The target is HigA, an addiction module antidote protein from Capnocytophaga. The site addressed by the nanobody is mostly helical, combining an acidic helix and the loop before it with a later stretch of hydrophobic and polar side chains.

Target sequence: MARKKLTPFIATTPGEVLKDELIERGLTVTELSSFMGIAPSYIDDIINAKNSIDASIALSLEKALEIPAIFWLNLQSQYDLDSRNIKQKQSIEERDLVLCE

Starting nanobody: EVQLVESGGGLVQAGESLRLSCAASGSIGKIYVAGWYRQPPGKQREGVAAILSRGKTNYAESVKGRFAISKANAKNTVYLQMNSLRPEDTAVYYCKVLAGADQYWGQGTQVTVSS

Predicted structure:
């Protein structure tokens, strides 16, 4: 009977968290990338949400920043879920007349 | 043990304001992201607002311009200023904090807005 009311979720990117952490530590992208043994552009792409954080990157971030790899993986998973839900809810709201429950 | 304690909820009339607080007790560690979610009666929990460690804020479209999230780092406390409240803002409001290696949820505070 009643159509389930859909509302937007908030998505926070793992890259936003990483960027803030680097700034608060006074650590540059270049310094971090050198420690991790990867190109600085790879870290820039994570910060700009062009790349995901996978297990390899999460383990390297743990080693570099002493923040557990599972933290990064969970943050990435939550971002992916929230982003999908936001897009899905926005598309539904654009098609449907607004009904409040 | 770490606990998040929400306060500031209550019953108000449409158009009025409330300010929610979420204070961490114990040693929660560094807070990377803090925010508010809400669960309206009979509906799914939804995100309301988030604030990152350097102060960037994100808001649900339905609350932009009316709600403001803020924090006091020295007190490990997150606030949600809710202005121009509407009956559809009625919900249990939950604080969520990403800190240390974990995420934490508060127990919730009821906000009821009557027309």
């Amino acid at each position: 009977m009643a159509r389930k009311k859909l509302t937007p979720f908030i998505a926070t990117t793992p890259g936003e968290v990483l960027k803030d952490e680097l700034i608060e530590r006074g650590l540059t992208v270049t310094e971090l990338s050198s420690f991790m043994g990867i190109a600085p552009s790879y870290i820039d792409d994570i910060i700009n949400a062009k790349n995901s954080i996978d297990a390899s990157i999460a383990l390297s971030l743990e080693k570099a920043l002493e923040i557990p790899a599972i933290f990064w993986l969970n943050l990435q998973s939550q971002y992916d879920l929230d982003s999908r839900n936001i897009k899905q809810k926005q598309s539904i709201e654009e098609r449907d007349l607004v009904l409040c429950e | 043990e770490v606990q998040l304690v929400e306060s500031g909820g209550g019953l108000v009339q449409a158009g009025e304001s409330l300010r929610l607080s979420c204070a961490a007790s114990g040693s929660i560690g560094k807070i990377y992201v803090a925010g508010w979610y809400r669960q309206p009666p009979g509906k799914q929990r939804e995100g309301v607002a988030a604030i990152l460690s350097r102060g960037k804020t994100n808001y649900a479209e339905s609350v932009k311009g009316r709600f403001a999230i803020s924090k006091a780092n020295a007190k490990n406390t997150v606030y949600l200023q809710m202005n121009s409240l509407r009956p559809e803002d009625t919900a249990v409001y939950y604080c969520k904090v990403l800190a240390g290696a974990d995420q934490y949820w508060g127990q919730g505070t009821q906000v009821t807005v009557s027309s």

All structures and effects described here are computed predictions, untested by experiment. Numbering is sequential along each chain and follows no antibody scheme. Substitutions are always in the nanobody, and each mutant is built on and compared with the template, the best design so far.

## Mutant 1: p.Ala50Ser

Ala50, in CDR2, only grazes target Ile10 and Thr12. With serine here, predicted affinity is essentially unchanged, and the template stays. Ser50 lies against target Phe9 in a shifted pose, with no evident benefit.

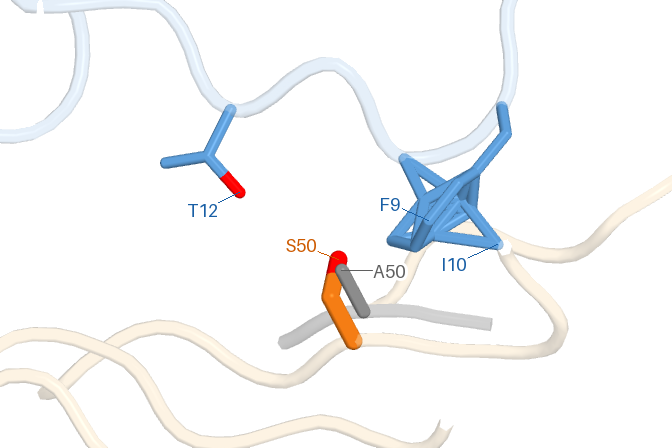
p.Ala50Ser beside target Phe9, Ile10 and Thr12, with the old side chain in gray, the new in orange and target residues in blue. The close-ups each come from a single predicted structure, whose polar contacts are dashed; the description keeps to bonds found in a majority of the models.

## Mutant 2: p.Leu52Tyr

Leu52 of CDR2 rests on target Thr12 and Glu16. The tyrosine mutant is expected to be a stronger binder and becomes the template. Tyr52 keeps both contacts, reaches target Val17 and hydrogen-bonds to the Thr13 backbone. Its longer, hydroxyl-tipped side chain probably suits this partly polar surface.

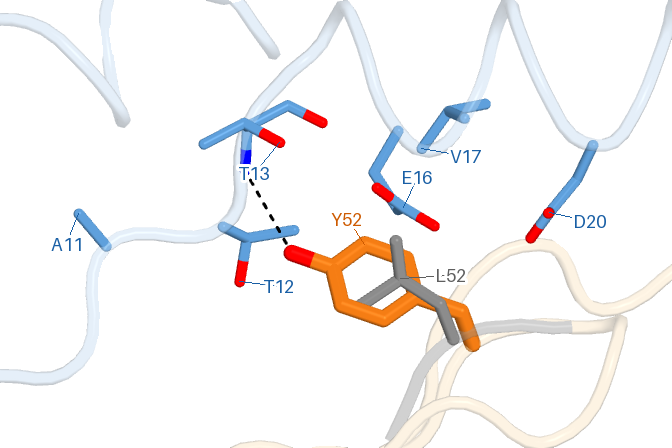
p.Leu52Tyr with target Thr12, Thr13, Glu16 and Val17.

## Mutant 3: p.Arg54Phe

Arg54, also in CDR2, lies along target Asp20, Ile23 and Glu24, forming a salt bridge with Asp20. Predicted affinity is much lower with phenylalanine. No reliable pose emerges, but an uncharged ring is plausibly a poor partner for two carboxylates.

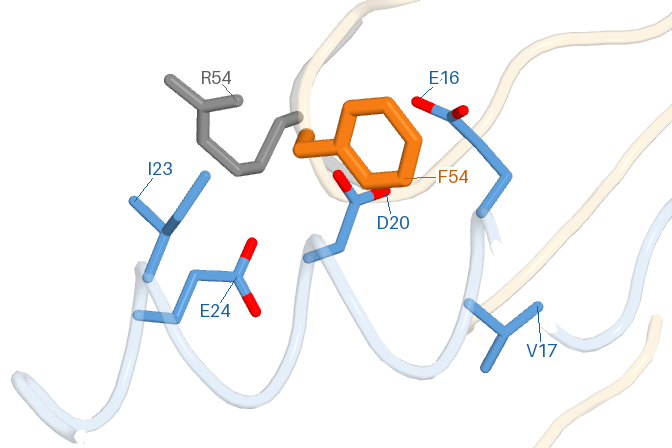
p.Arg54Phe superimposed on the template's pose, near target Asp20, Ile23 and Glu24.

## Mutant 4: p.Tyr59Phe

This substitution removes the hydroxyl from CDR2 Tyr59, which brushes target Ile10. Predicted affinity stays about level, so tyrosine is retained. Phe59 makes the same marginal contact, suggesting that the hydroxyl contributes little.

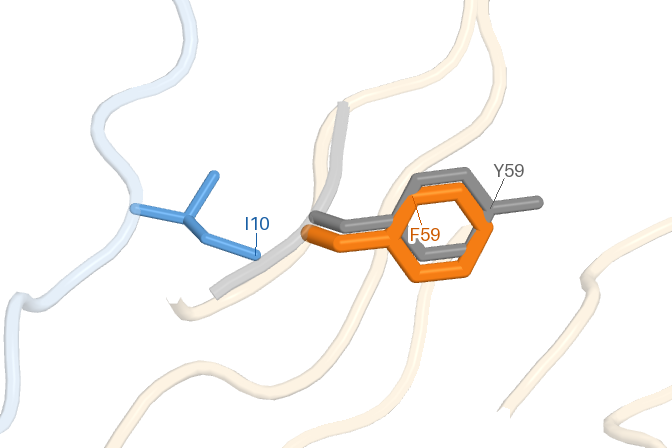
p.Tyr59Phe beside target Ile10.

## Mutant 5: p.Tyr52His, p.Asn58Glu, p.Ala101Met

In the template, Tyr52 contacts target Thr12, Thr13, Glu16 and Val17, CDR2 Asn58 grazes target Ile10, and CDR3 Ala101 meets target Pro68. The triple mutant is expected to be a much weaker binder. It cannot be placed with confidence; losing the tyrosine may matter, but the three effects are inseparable.

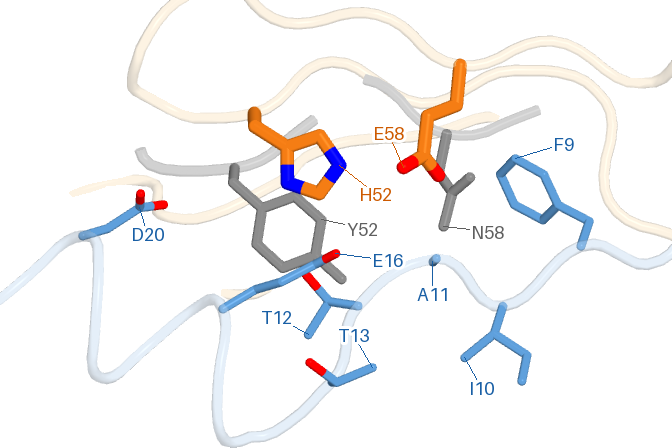
p.Tyr52His and p.Asn58Glu near target Ile10, Thr12, Thr13 and Glu16.

## Mutant 6: p.Arg54Asp

Aspartate reverses the charge of the arginine paired with target Asp20. The result is far lower predicted affinity. The binding geometry is uncertain, although repulsion from target Asp20 and Glu24 is a reasonable inference.

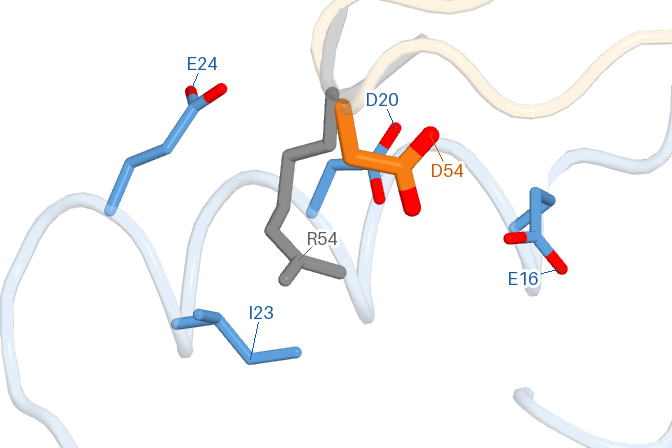
p.Arg54Asp overlaid on the template's pose, with target Asp20, Ile23 and Glu24.

## Mutant 7: p.Arg54Gly

Glycine removes the side chain that spans target Asp20, Ile23 and Glu24. This mutant is expected to be a weaker binder. Gly54 offers only a backbone hydrogen bond to Asp20. Nanobody Tyr52 and Asn58 gain hydrogen bonds to target Glu16, while Tyr32 and Lys56 lose their packing against target Val17 and Glu16, respectively. The new bonds apparently fail to cover the losses.

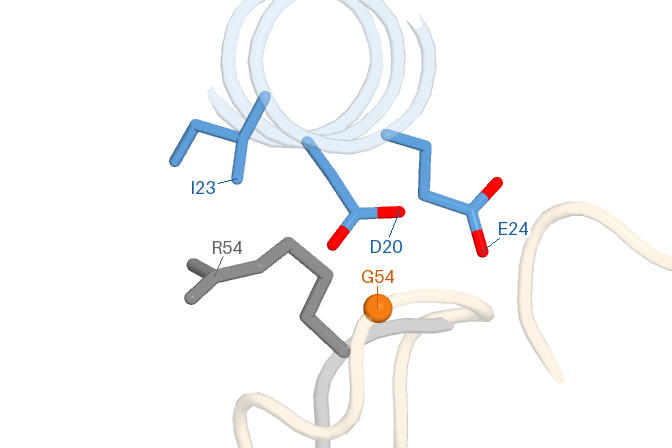
p.Arg54Gly facing target Asp20, Ile23 and Glu24.

## Mutant 8: p.Arg54Lys

Lysine presents an amine in place of the guanidinium group that pairs with target Asp20. Predicted affinity is much lower, and no dependable pose is found. Positive charge alone therefore seems insufficient; arginine's reach and flat, hydrogen-bonding tip may also matter.

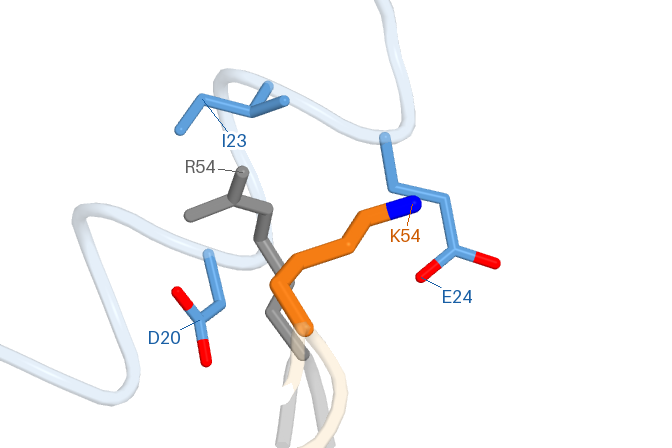
p.Arg54Lys with target Asp20, Ile23 and Glu24.

## Mutant 9: p.Ser53Gly

Ser53 of CDR2 hydrogen-bonds to target Asp20 and Glu24. With glycine, predicted affinity is lower. Gly53 bonds to Asp20 through its backbone, and the pose shifts. Nanobody Tyr37, Ala50 and Tyr52 gain contacts with target Ala11, but Tyr32 loses target Val17 and Arg54 loses target Glu24. A side chain here probably helps seat the loop on the acidic helix.

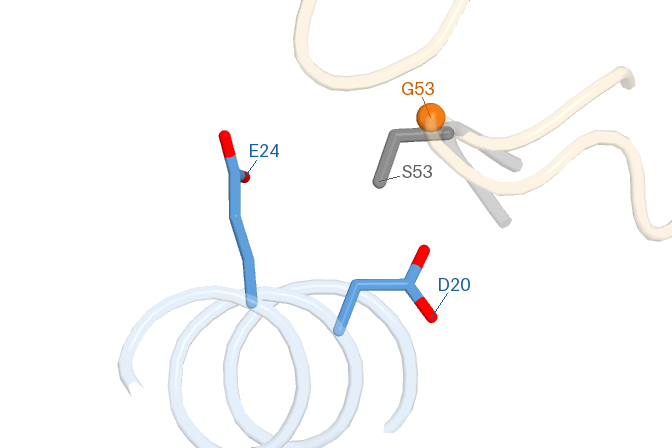
p.Ser53Gly beside target Asp20 and Glu24.

## Mutant 10: p.Arg54His

Histidine puts a short, largely neutral ring where arginine meets target Asp20, Ile23 and Glu24. The mutant is expected to be a far weaker binder, leaving the p.Leu52Tyr design as the template. Without a trustworthy pose, contacts cannot explain the loss.

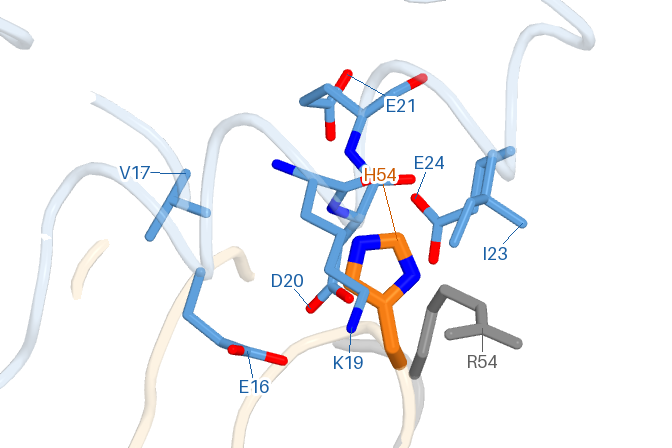
p.Arg54His placed on the template's pose, near target Asp20, Ile23 and Glu24.

## Mutant 11: p.Ser53Arg, p.Asn58Glu, p.Leu98Phe

Ser53 bonds to target Asp20 and Glu24, Asn58 skims target Ile10, and CDR3 Leu98 scarcely reaches target Thr12, Phe71 and Leu75. Predicted affinity is much higher, and all three substitutions enter the template.

Arg53 forms a salt bridge with target Glu24, which nanobody Arg54 no longer lies against, and a backbone hydrogen bond to target Asp20. Phe98 nestles against target Phe71, Asn74, Leu75 and Gln78, whereas Glu58 remains peripheral. Nanobody Val33 and Tyr37 also gain contacts with target Val17 and Asp82, respectively. Charge pairing and fuller packing are both plausible contributors, but neither is isolated.

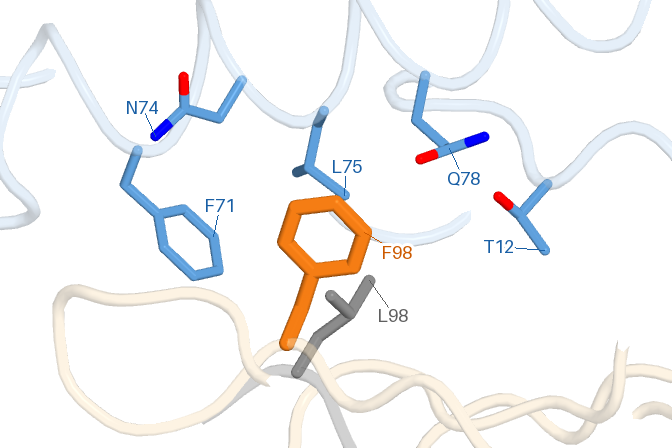
p.Leu98Phe among target Phe71, Asn74, Leu75 and Gln78.

## Mutant 12: p.Tyr52Leu, p.Arg53Ser, p.Phe98Asp

Two reversions replace Tyr52, bonded to target Thr13, and Arg53, paired with target Glu24, while aspartate replaces the ring beside target Phe71 and Leu75. This combination is expected to be a much weaker binder. The Thr13 bond disappears, the Glu24 salt bridge becomes a hydrogen bond, and Asp98 keeps only Phe71 and Leu75. Nanobody Glu58 also approaches the like-charged target Glu16. Any of these changes could contribute.

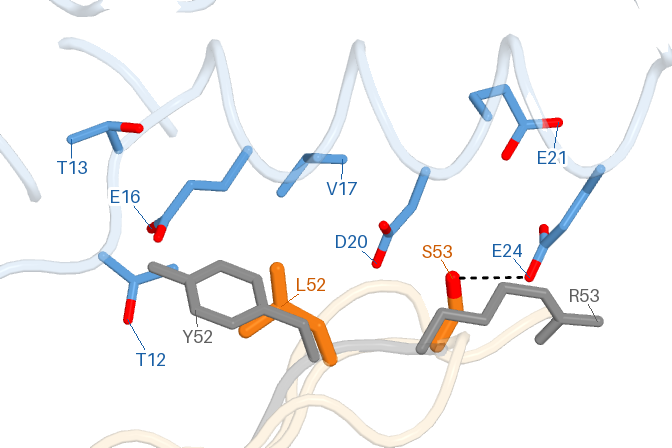
p.Tyr52Leu and p.Arg53Ser with target Thr13, Glu16, Asp20 and Glu24.

## Mutant 13: p.Gln103Thr

Gln103 of CDR3 leans on target Asn74. Threonine gives much lower predicted affinity. The shorter, branched residue makes no stable target contact, and nanobody Phe98 also loses Asn74. Framework Tyr37 loses its packing against target Asp82, Glu46 loses its salt bridge to target Lys89, and CDR1 Lys30 nears the like-charged target Arg25. Glutamine may thus support the wider interface.

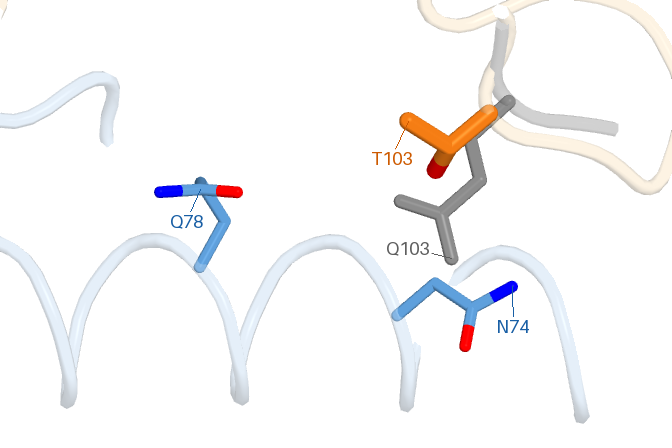
p.Gln103Thr near target Asn74 and Gln78.

## Mutant 14: p.Glu58Asn

Glu58, in glancing contact with target Ile10 and Ala11, reverts to asparagine. The mutant is expected to be a stronger binder and becomes the template. Asn58 rests on target Phe9 and hydrogen-bonds to the backbone of Ile10 and Ala11, probably helped by an amide that can both donate and accept. Nanobody Tyr37 gains a bond to target Gln78, although Arg53 loses its backbone bond to target Asp20. Mutant 11 thus seems to have improved despite its glutamate.

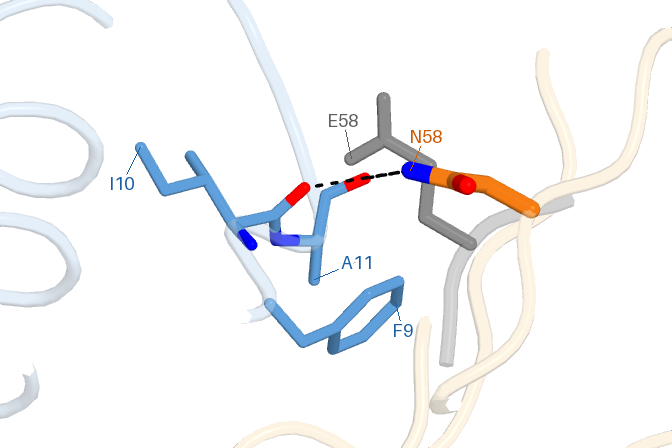
p.Glu58Asn alongside target Phe9, Ile10 and Ala11.

## Mutant 15: p.Phe98Glu

Phe98 sits against target Phe71, Asn74, Leu75 and Gln78. With glutamate, predicted affinity is far lower. Glu98 retains only Phe71 and Leu75, and nanobody Tyr37 loses its bond to target Gln78 and its packing against Asp82. Placing a carboxylate against hydrophobic residues is probably costly, consistent with the aspartate in mutant 12.

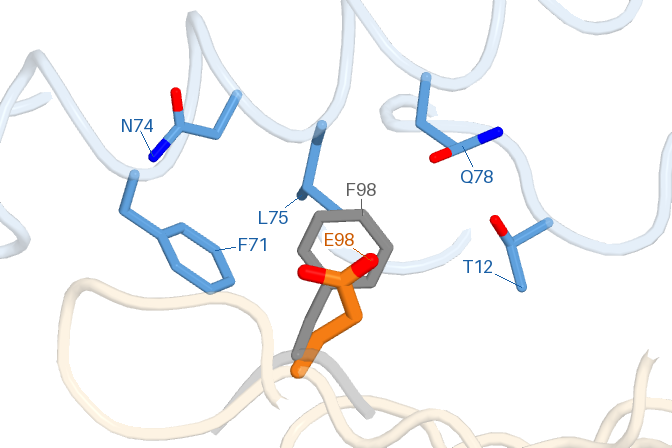
p.Phe98Glu with target Phe71, Asn74, Leu75 and Gln78.

## Mutant 16: p.Lys30Tyr, p.Arg54Glu, p.Asp102Leu

Lys30 forms salt bridges with target Glu21 and Glu24, Arg54 rests on target Asp20 and Ile23, and CDR3 Asp102 grazes target Phe71. The mutant is expected to be a much weaker binder. Tyr30 forms neither bridge, Glu54 sits near the like-charged target Glu24, and Leu102 stays marginal. Poorer charge complementarity is the likely cause, despite a new bridge from nanobody Arg53 to target Glu21, but no single substitution can be blamed.

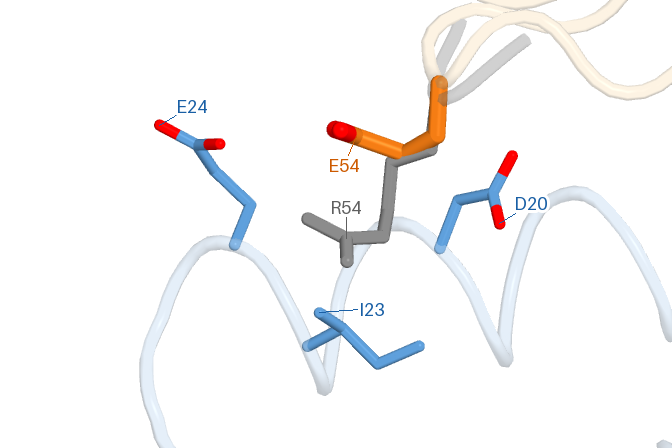
p.Arg54Glu facing target Asp20, Ile23 and Glu24.

## The resulting interface

The best design is mutant 14, which carries p.Leu52Tyr, p.Ser53Arg and p.Leu98Phe. Its interface is confidently modelled, and its predicted affinity is much higher than that of the starting nanobody.

Final sequence: EVQLVESGGGLVQAGESLRLSCAASGSIGKIYVAGWYRQPPGKQREGVAAIYRRGKTNYAESVKGRFAISKANAKNTVYLQMNSLRPEDTAVYYCKVFAGADQYWGQGTQVTVSS

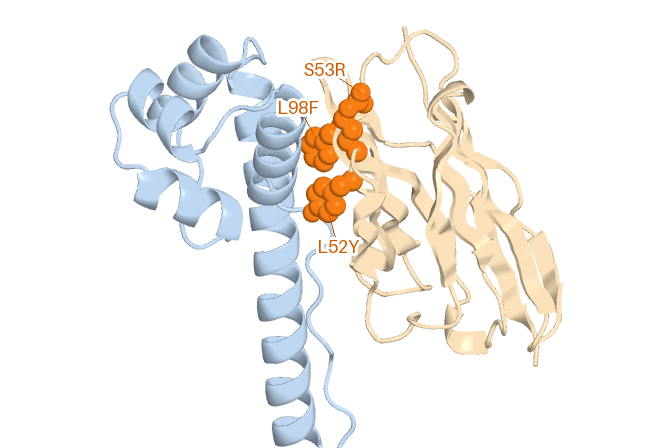
The final complex, with HigA in pale blue, the nanobody in pale orange and side chains that differ from the start as orange spheres.

The predictions favor basic residues facing the target's acidic helix: Lys30 and Arg53 for salt bridges, and specifically arginine at 54, where no replacement tried matches it. They favor aromatic rings on the less polar surfaces, with Tyr52 against target Val17 and bonded to the Thr13 backbone, and Phe98 against target Phe71 and Leu75. Neutral amides suit the polar contacts, with Asn58 along the backbone of the target loop and Gln103 beside target Asn74. The small changes tried at nanobody positions 50 and 59 make little difference. The models disfavor glycine at 53 or 54, threonine at 103, and acidic side chains at 54, 58 or 98.